Minibinder designs against a DUF2911 family protein from Chitinophagaceae

Target sequence: MKKIAAFCTMLLASGMMLQAQETKKEAPKSPAASAKNAIAEVNYSQPSKRGREIFGKLVPYGEVWRTGANMSTDLTVKTDVMFGGQELKAGTYAVFTIPGEQEWTVILNSQPKQKGASEYEENKDKNVLEVKAPVEHTKTVQEKFTISFVKDNMVFSWDNVRVPVQLKKK

Starting binder: MLRDLSDEELVERIREAGPEAFQAALRKYAHTPARPSSPEEVLELLAEGILTKDDVADALEAMGVEPPQ

This is the structural model for those sequences.
């Protein structure tokens, strides 16, 4: 069994090396992700940075972004809430953003499950809320686009950018 | 419809129609943040869902590319 034992040992070490190498061969699909707290749940797809510059390059400033990957990012609020200082009725909304260097515009649309940017244009009259949210810069890179709930905020994080927007019970 | 094509078929349409013209059309007519530099990058962004087939189809339609019969 000339090479079997060495092969098994090499597979353990190669497993670690293969994980490091997989990112260069073909682009991975962006997995489904979710976050929730007592009053809200967000469902989205989580793209990875993969050594790219994100905001200002992959995601240009000043243009509407699906805020994730694949289908729209969908926010469900279980009760009426304050979102970015404005009232939002309980319901499910598609989340779009317009990234800026110092602030983002966060847009909630009453048509969830949108498949592409052309659906956004066709459904713009269903925008129910637009709010501004400040950009915070982080020293540590967030490899995967992540939406989280931290205290009374919904937080968008990717690369060196963190954008908190208020989401709290009315 | 163009959006019914596979990722590879859409990228082939980009190559046929002109990758540089496609980049301009994508920037102007498809409301996507992505700025791919090549047809190969379009294929990667489609796999990741950072671009969707609807995004690519919108740009190709603006260029006058017709869907298959």
């Amino acid at each position: 069994m000339k090479k079997i034992a060495a092969f098994c040992t090499m597979l353990l070490a190669s497993g670690m090396m293969l994980q490091a190498q997989e990112t260069k061969k073909e682009a991975p699909k962006s997995p489904a992700a979710s976050a929730k707290n007592a009053i809200a749940e967000v469902n989205y797809s989580q793209p990875s940075k993969r050594g790219r510059e994100i905001f200002g390059k992959l995601v240009p400033y000043g243009e509407v972004w699906r805020t994730g990957a694949n289908m729209s990012t969908d926010l469900t609020v279980k009760t009426d809430v304050m979102f970015g200082g404005q009232e939002l009725k309980a319901g499910t909304y598609a989340v779009f953003t317009i990234p800026g260097e110092q602030e983002w515009t966060v847009i909630l649309n009453s048509q969830p499950k949108q498949k592409g940017a052309s659906e956004y244009e066709e459904n713009k009259d269903k925008n129910v809320l637009e709010v501004k949210a400040p950009v915070e810069h982080t020293k540590t890179v967030q490899e995967k686009f992540t939406i989280s709930f931290v205290k009374d905020n919904m937080v968008f994080s990717w690369d060196n950018v963190r954008v908190p927007v208020q989401l709290k019970k009315k | 419809m163009l959006r019914d094509l596979s990722d590879e078929e859409l990228v082939e349409r980009i190559r046929e129609a002109g990758p540089e013209a496609f980049q301009a059309a994508l920037r102007k007519y498809a409301h996507t943040p992505a700025r791919p530099s090549s047809p190969e990058e379009v294929l990667e962004l489609l796999a990741e869902g950072i671009l969707t087939k609807d995004d690519v189809a919108d740009a190709l339609e603006a260029m006058g590319v017709e869907p298959p019969q």

All structures and effects on binding described here were predicted by computation, and none was measured in an experiment.

The first design combined E48N, G49A and D58N, and computed binding went down sharply. The binder's Glu48 had formed salt bridges with target Arg50 and Arg52, its Gly49 a backbone hydrogen bond with target Asn70, and its Asp58 a hydrogen bond with target Ser118. No reliable pose remained, and no single edit could be blamed.

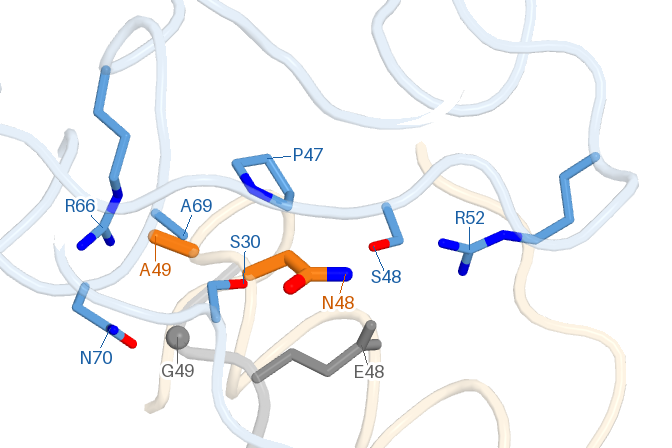
E48N and G49A near target Ser30, Arg52 and Asn70, with old side chains in gray, new ones in orange and target residues in blue. These views use one predicted model apiece and draw its polar contacts as dashes; the text goes by what most predictions agree on, which may be fewer bonds.

With T32F, computed binding went up. In a binder loop, Thr32 had grazed target Glu63 and Val64, while Phe32 only brushed Val64. An aromatic ring offers more nonpolar surface, but these contacts did not explain the gain. This design became the parent sequence.

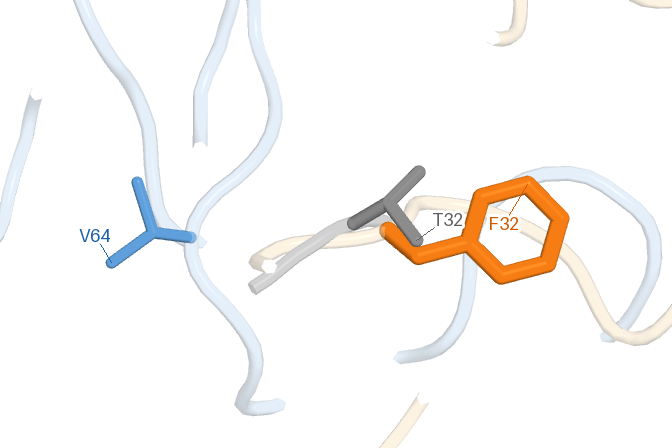
T32F beside target Val64.

E48L, G49Q and D55E together sent computed binding far down. The model could no longer place the binder with confidence. Leucine could not keep the salt bridges of binder Glu48, and the longer glutamate may have disturbed the one from binder Asp55 to target Arg66.

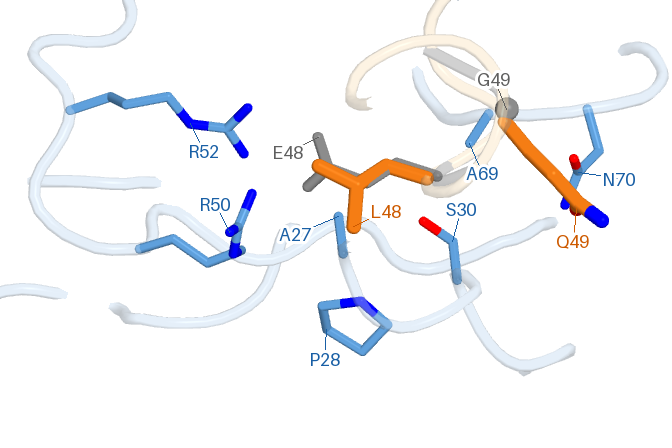
E48L and G49Q overlaid on the parent pose, near target Arg50, Arg52 and Asn70.

I50M left computed binding about level. Binder Ile50 had packed against target Pro47, and the longer, flexible methionine also reached target Leu58 and Trp158. The added contact brought no clear benefit, and the edit was not kept.

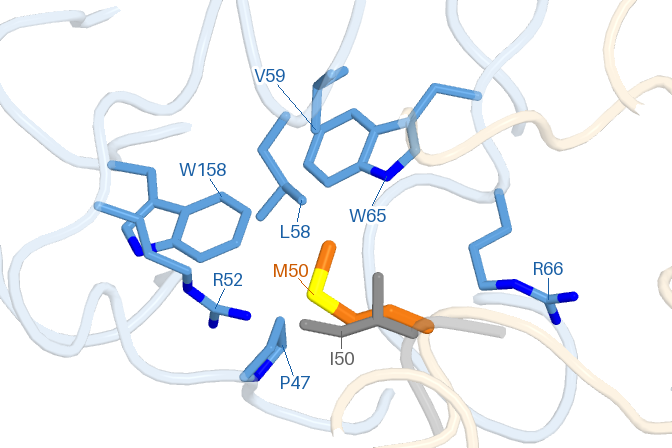
I50M among target Pro47, Leu58 and Trp158.

For R27N with E44R, computed binding went down. Binder Arg27 had lightly touched target Glu63, whereas asparagine made no lasting contact. Binder Arg44 rested on target Ala27 as the glutamate had, but a positive charge may have suited the area around target Arg50 less well.

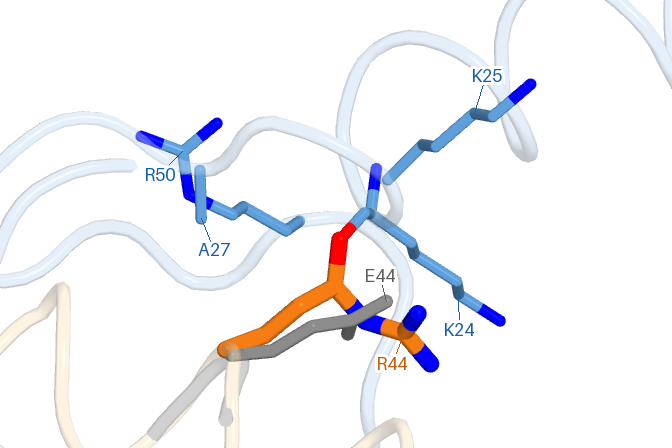
E44R near target Lys24, Lys25, Ala27 and Arg50.

The next design carried H31E, P33Q and I50V, and computed binding fell steeply. Binder His31 had packed against target Ala117, Tyr120 and Glu121 and hydrogen bonded to the last. Glutamate instead put a negative charge beside Glu121, a likely source of repulsion. Binder Gln33 made only glancing contacts, and the smaller Val50 lost firm packing on target Pro47.

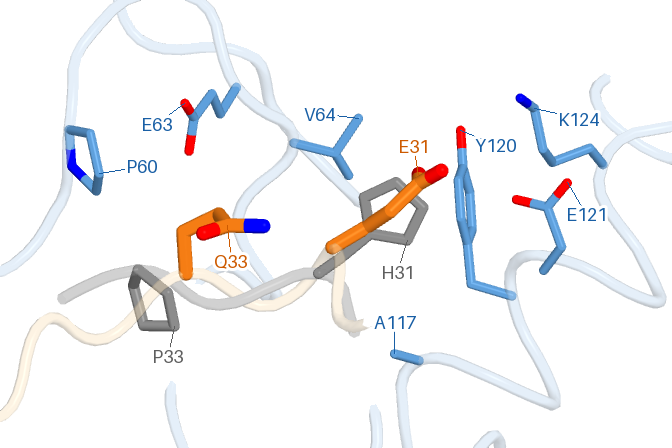
H31E and P33Q near target Pro60, Val64, Tyr120 and Glu121.

G49P alone took computed binding down by a large margin. No dependable pose was found. Proline lacks an amide hydrogen and restricts the backbone, so it probably could not reproduce the loop shape that let binder Gly49 bond to target Asn70.

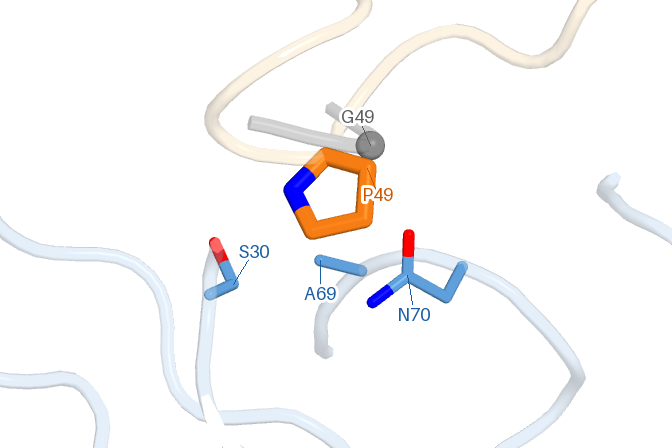
G49P overlaid on the parent pose, near target Ser30, Ala69 and Asn70.

After R27A, F32L and E48A, computed binding again dropped heavily. The binder had no convincing placement. Its Arg27 and Phe32 had made only light contacts, so losing the salt bridges from Glu48 to the target arginines was a plausible cause, though not an isolated one.

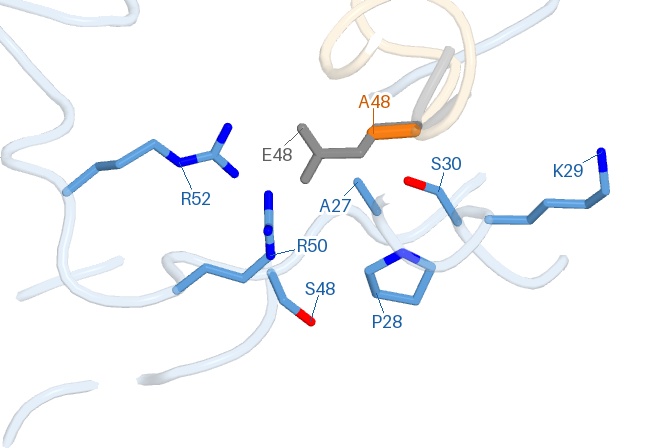
E48A overlaid on the parent pose, near target Ser30, Arg50 and Arg52.

P33A made no real difference to computed binding. Binder Pro33 had skimmed target Leu58 and Pro60, while alanine settled against target Pro60 and Glu63. The loop apparently did not need proline's rigidity. The parent sequence was retained.

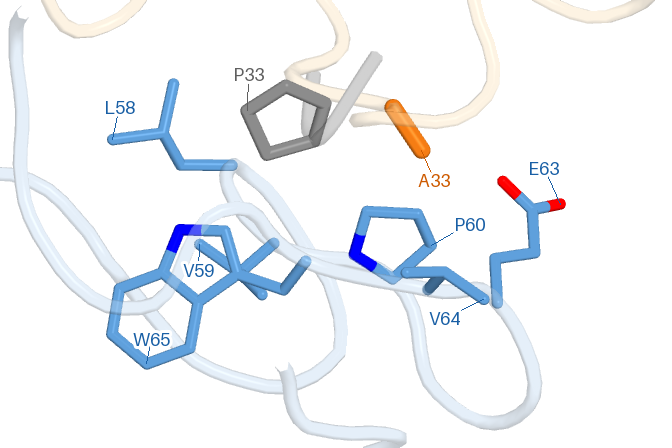
P33A beside target Leu58, Pro60 and Glu63.

When H31G, P33A and A34I were combined, computed binding went up. Binder Gly31 gave up histidine's hydrogen bond to target Glu121, but Ala33 gained a backbone hydrogen bond with target Val64, and Ile34 lay loosely along target Leu58, Val59, Pro60 and Trp65. Since P33A alone had been neutral, its neighbors may have helped the loop settle. All three edits entered the parent sequence.

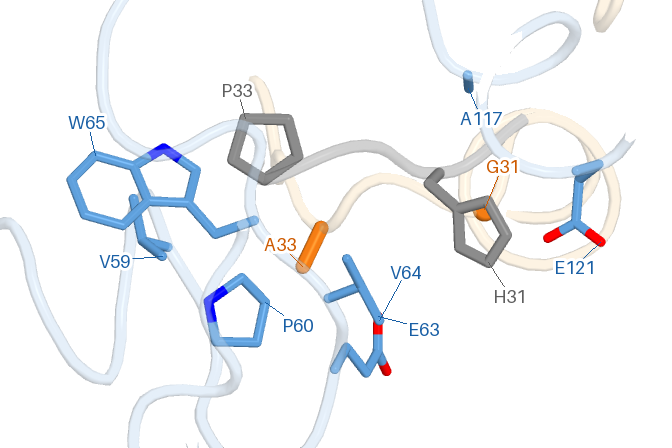
P33A and H31G near target Pro60, Glu63, Val64 and Glu121.

Pairing R35E with E48L drove computed binding far down. Binder Arg35 had packed on target Pro60 and made a backbone hydrogen bond with target Leu58, while Glu48 had held target Ser30, Arg50 and Arg52. With one charge reversed and the other removed, no trustworthy pose emerged.

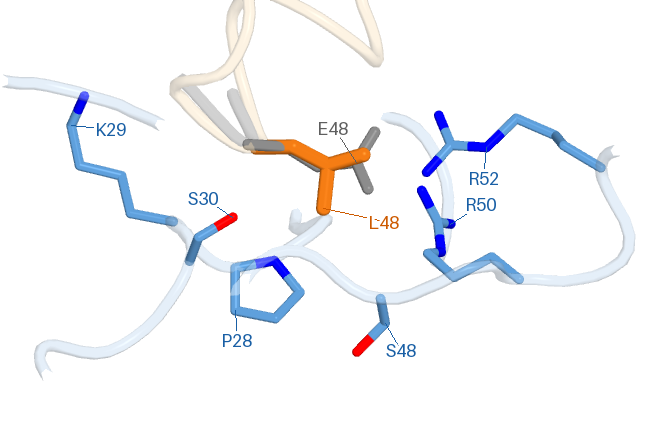
E48L overlaid on the parent pose, near target Ser30, Arg50 and Arg52.

Computed binding went down with L45R and D58E. Binder Leu45, in the third helix, had packed against target Leu58, and arginine replaced that nonpolar contact with a like charge near target Arg52. Binder Glu58 kept the hydrogen bond to target Ser118, making L45R the likelier cause.

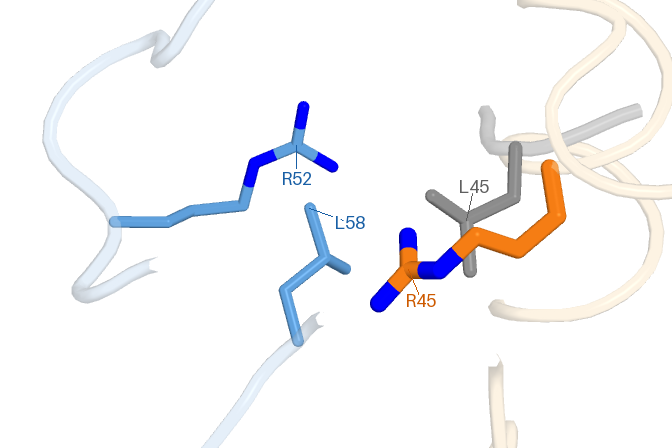
L45R near target Arg52 and Leu58.

L45I with E48P produced a large fall in computed binding. The pose became uncertain. Proline removed the charge of binder Glu48 and probably distorted the helix end that had bonded to target Ser30. Whether binder Ile45 could still pack on target Leu58 was unresolved.

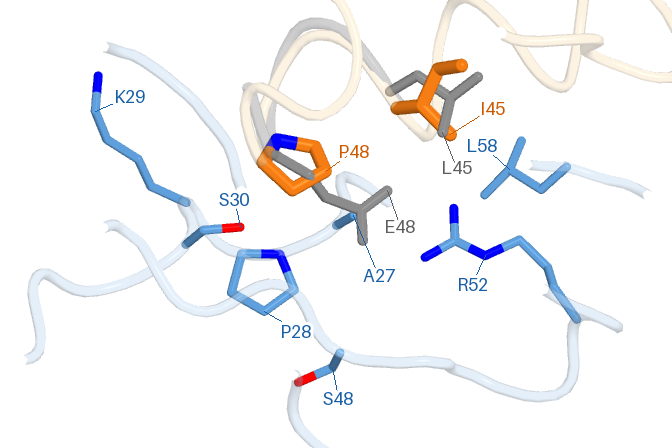
E48P and L45I near target Ser30, Arg52 and Leu58.

Under A33Y, computed binding held roughly steady. Binder Tyr33 packed on target Pro60 and Glu63 as alanine had, but lost the backbone bond to target Val64. New hydrogen bonds from binder Arg35 to the backbone of target Gly56 and Lys57 may have compensated. The edit was not adopted.

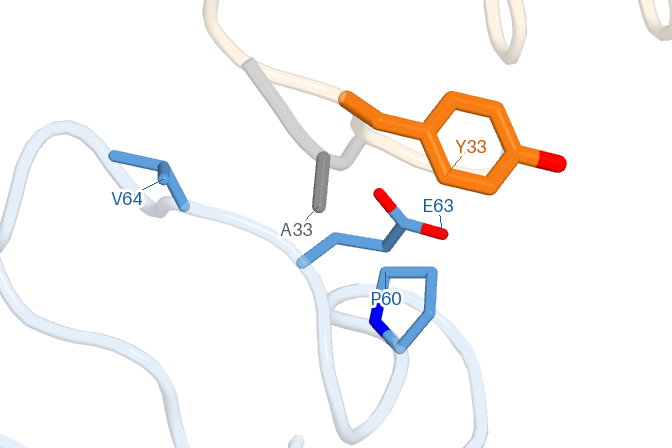
A33Y beside target Pro60, Glu63 and Val64.

A30G also left computed binding essentially unchanged. Both alanine and glycine at this binder loop position only grazed target Ala117, suggesting that the methyl group contributed little. The parent sequence kept Ala30.

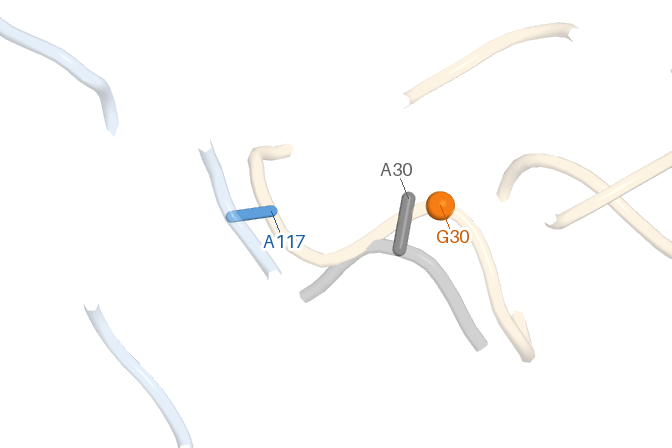
A30G beside target Ala117.

A design with A33M, R35Y and I50F saw computed binding go down markedly. Binder Met33 and Tyr35 lost the backbone bonds to target Val64 and Leu58, respectively, and both lost their packing on target Pro60. Binder Phe50 kept target Pro47 and added Leu58 and Trp158, so the loosened loop at positions 33 to 35 seemed the likelier problem.

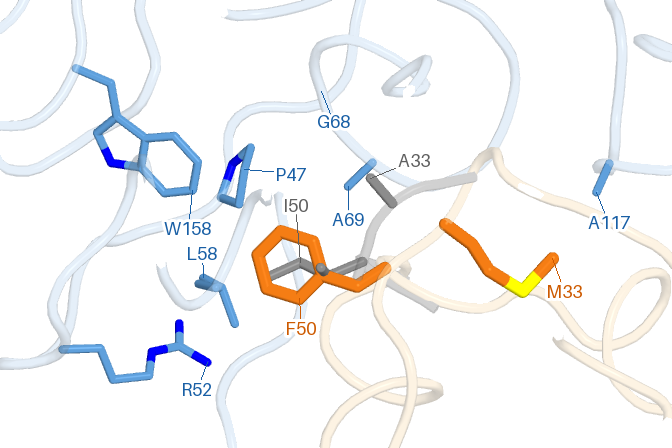
I50F and A33M with target Pro47, Leu58, Ala117 and Trp158.

With I50M and D58R, computed binding went up. Binder Met50 stayed on target Pro47 but lost a backbone hydrogen bond to target Arg66, and binder Arg58 packed against target Ser118 instead of hydrogen bonding to it. Elsewhere, binder Ala33 and Ile34 gained packing on target Trp65 and Leu58, and binder Glu41 formed a salt bridge with target Arg52. I50M had been neutral in an earlier parent sequence, which hinted at D58R or the combination, but D58R was never tried alone. Both edits were kept.

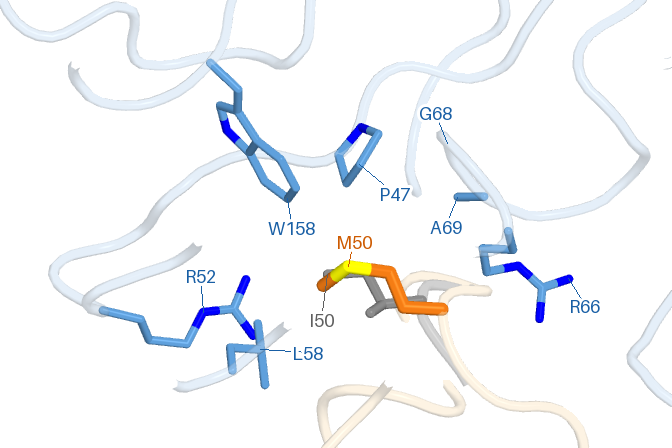
I50M among target Pro47, Leu58, Arg66 and Trp158.

That design was the best overall, with computed binding far above the start and a confidently predicted interface. It carried H31G, T32F, P33A, A34I, I50M and D58R.

Final binder: MLRDLSDEELVERIREAGPEAFQAALRKYAGFAIRPSSPEEVLELLAEGMLTKDDVARALEAMGVEPPQ

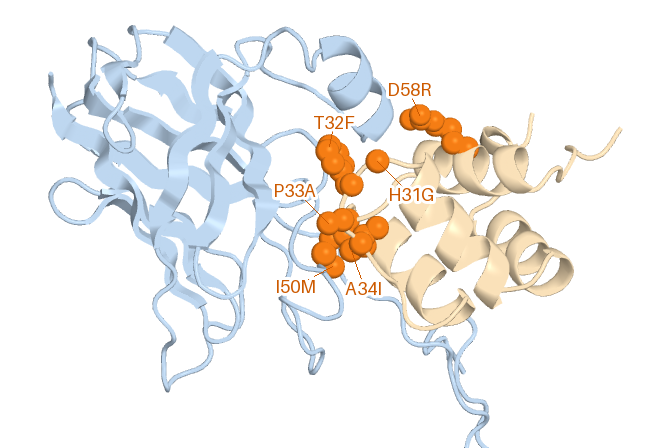
The final complex, with the target in pale blue, the binder in pale orange and side chains that differ from the start as orange spheres.

The predictions favor a binder that meets target Arg50 and Arg52 with acidic side chains, supplied in the final model by Glu41, Glu44 and Glu48. Every design that replaced binder Glu48 lost its pose, although each also carried other edits. They also favor glycine at binder position 49 for the backbone bond to target Asn70, leucine at 45 against target Leu58, isoleucine or methionine at 50 against target Pro47, and aspartate at 55 opposite target Arg66.

In the binder loop, the predictions favor phenylalanine at 32, which in the final model packed among target Val64, Arg66, Phe96, Gly116, Ala117 and Tyr120. Gly31, Ala33 and Ile34 did well as a set, with Arg35 alongside, laying the loop against target Leu58, Pro60, Val64 and Trp65. Binder Arg27 and Arg35 paired with target Glu63, and position 58 accepted arginine against target Ser118. The changes to avoid, by these predictions, are proline at binder position 49, loss of the acid at 48 and, less certainly, a positive charge at 44 or 45 near the target arginines or a negative one at 31 beside target Glu121.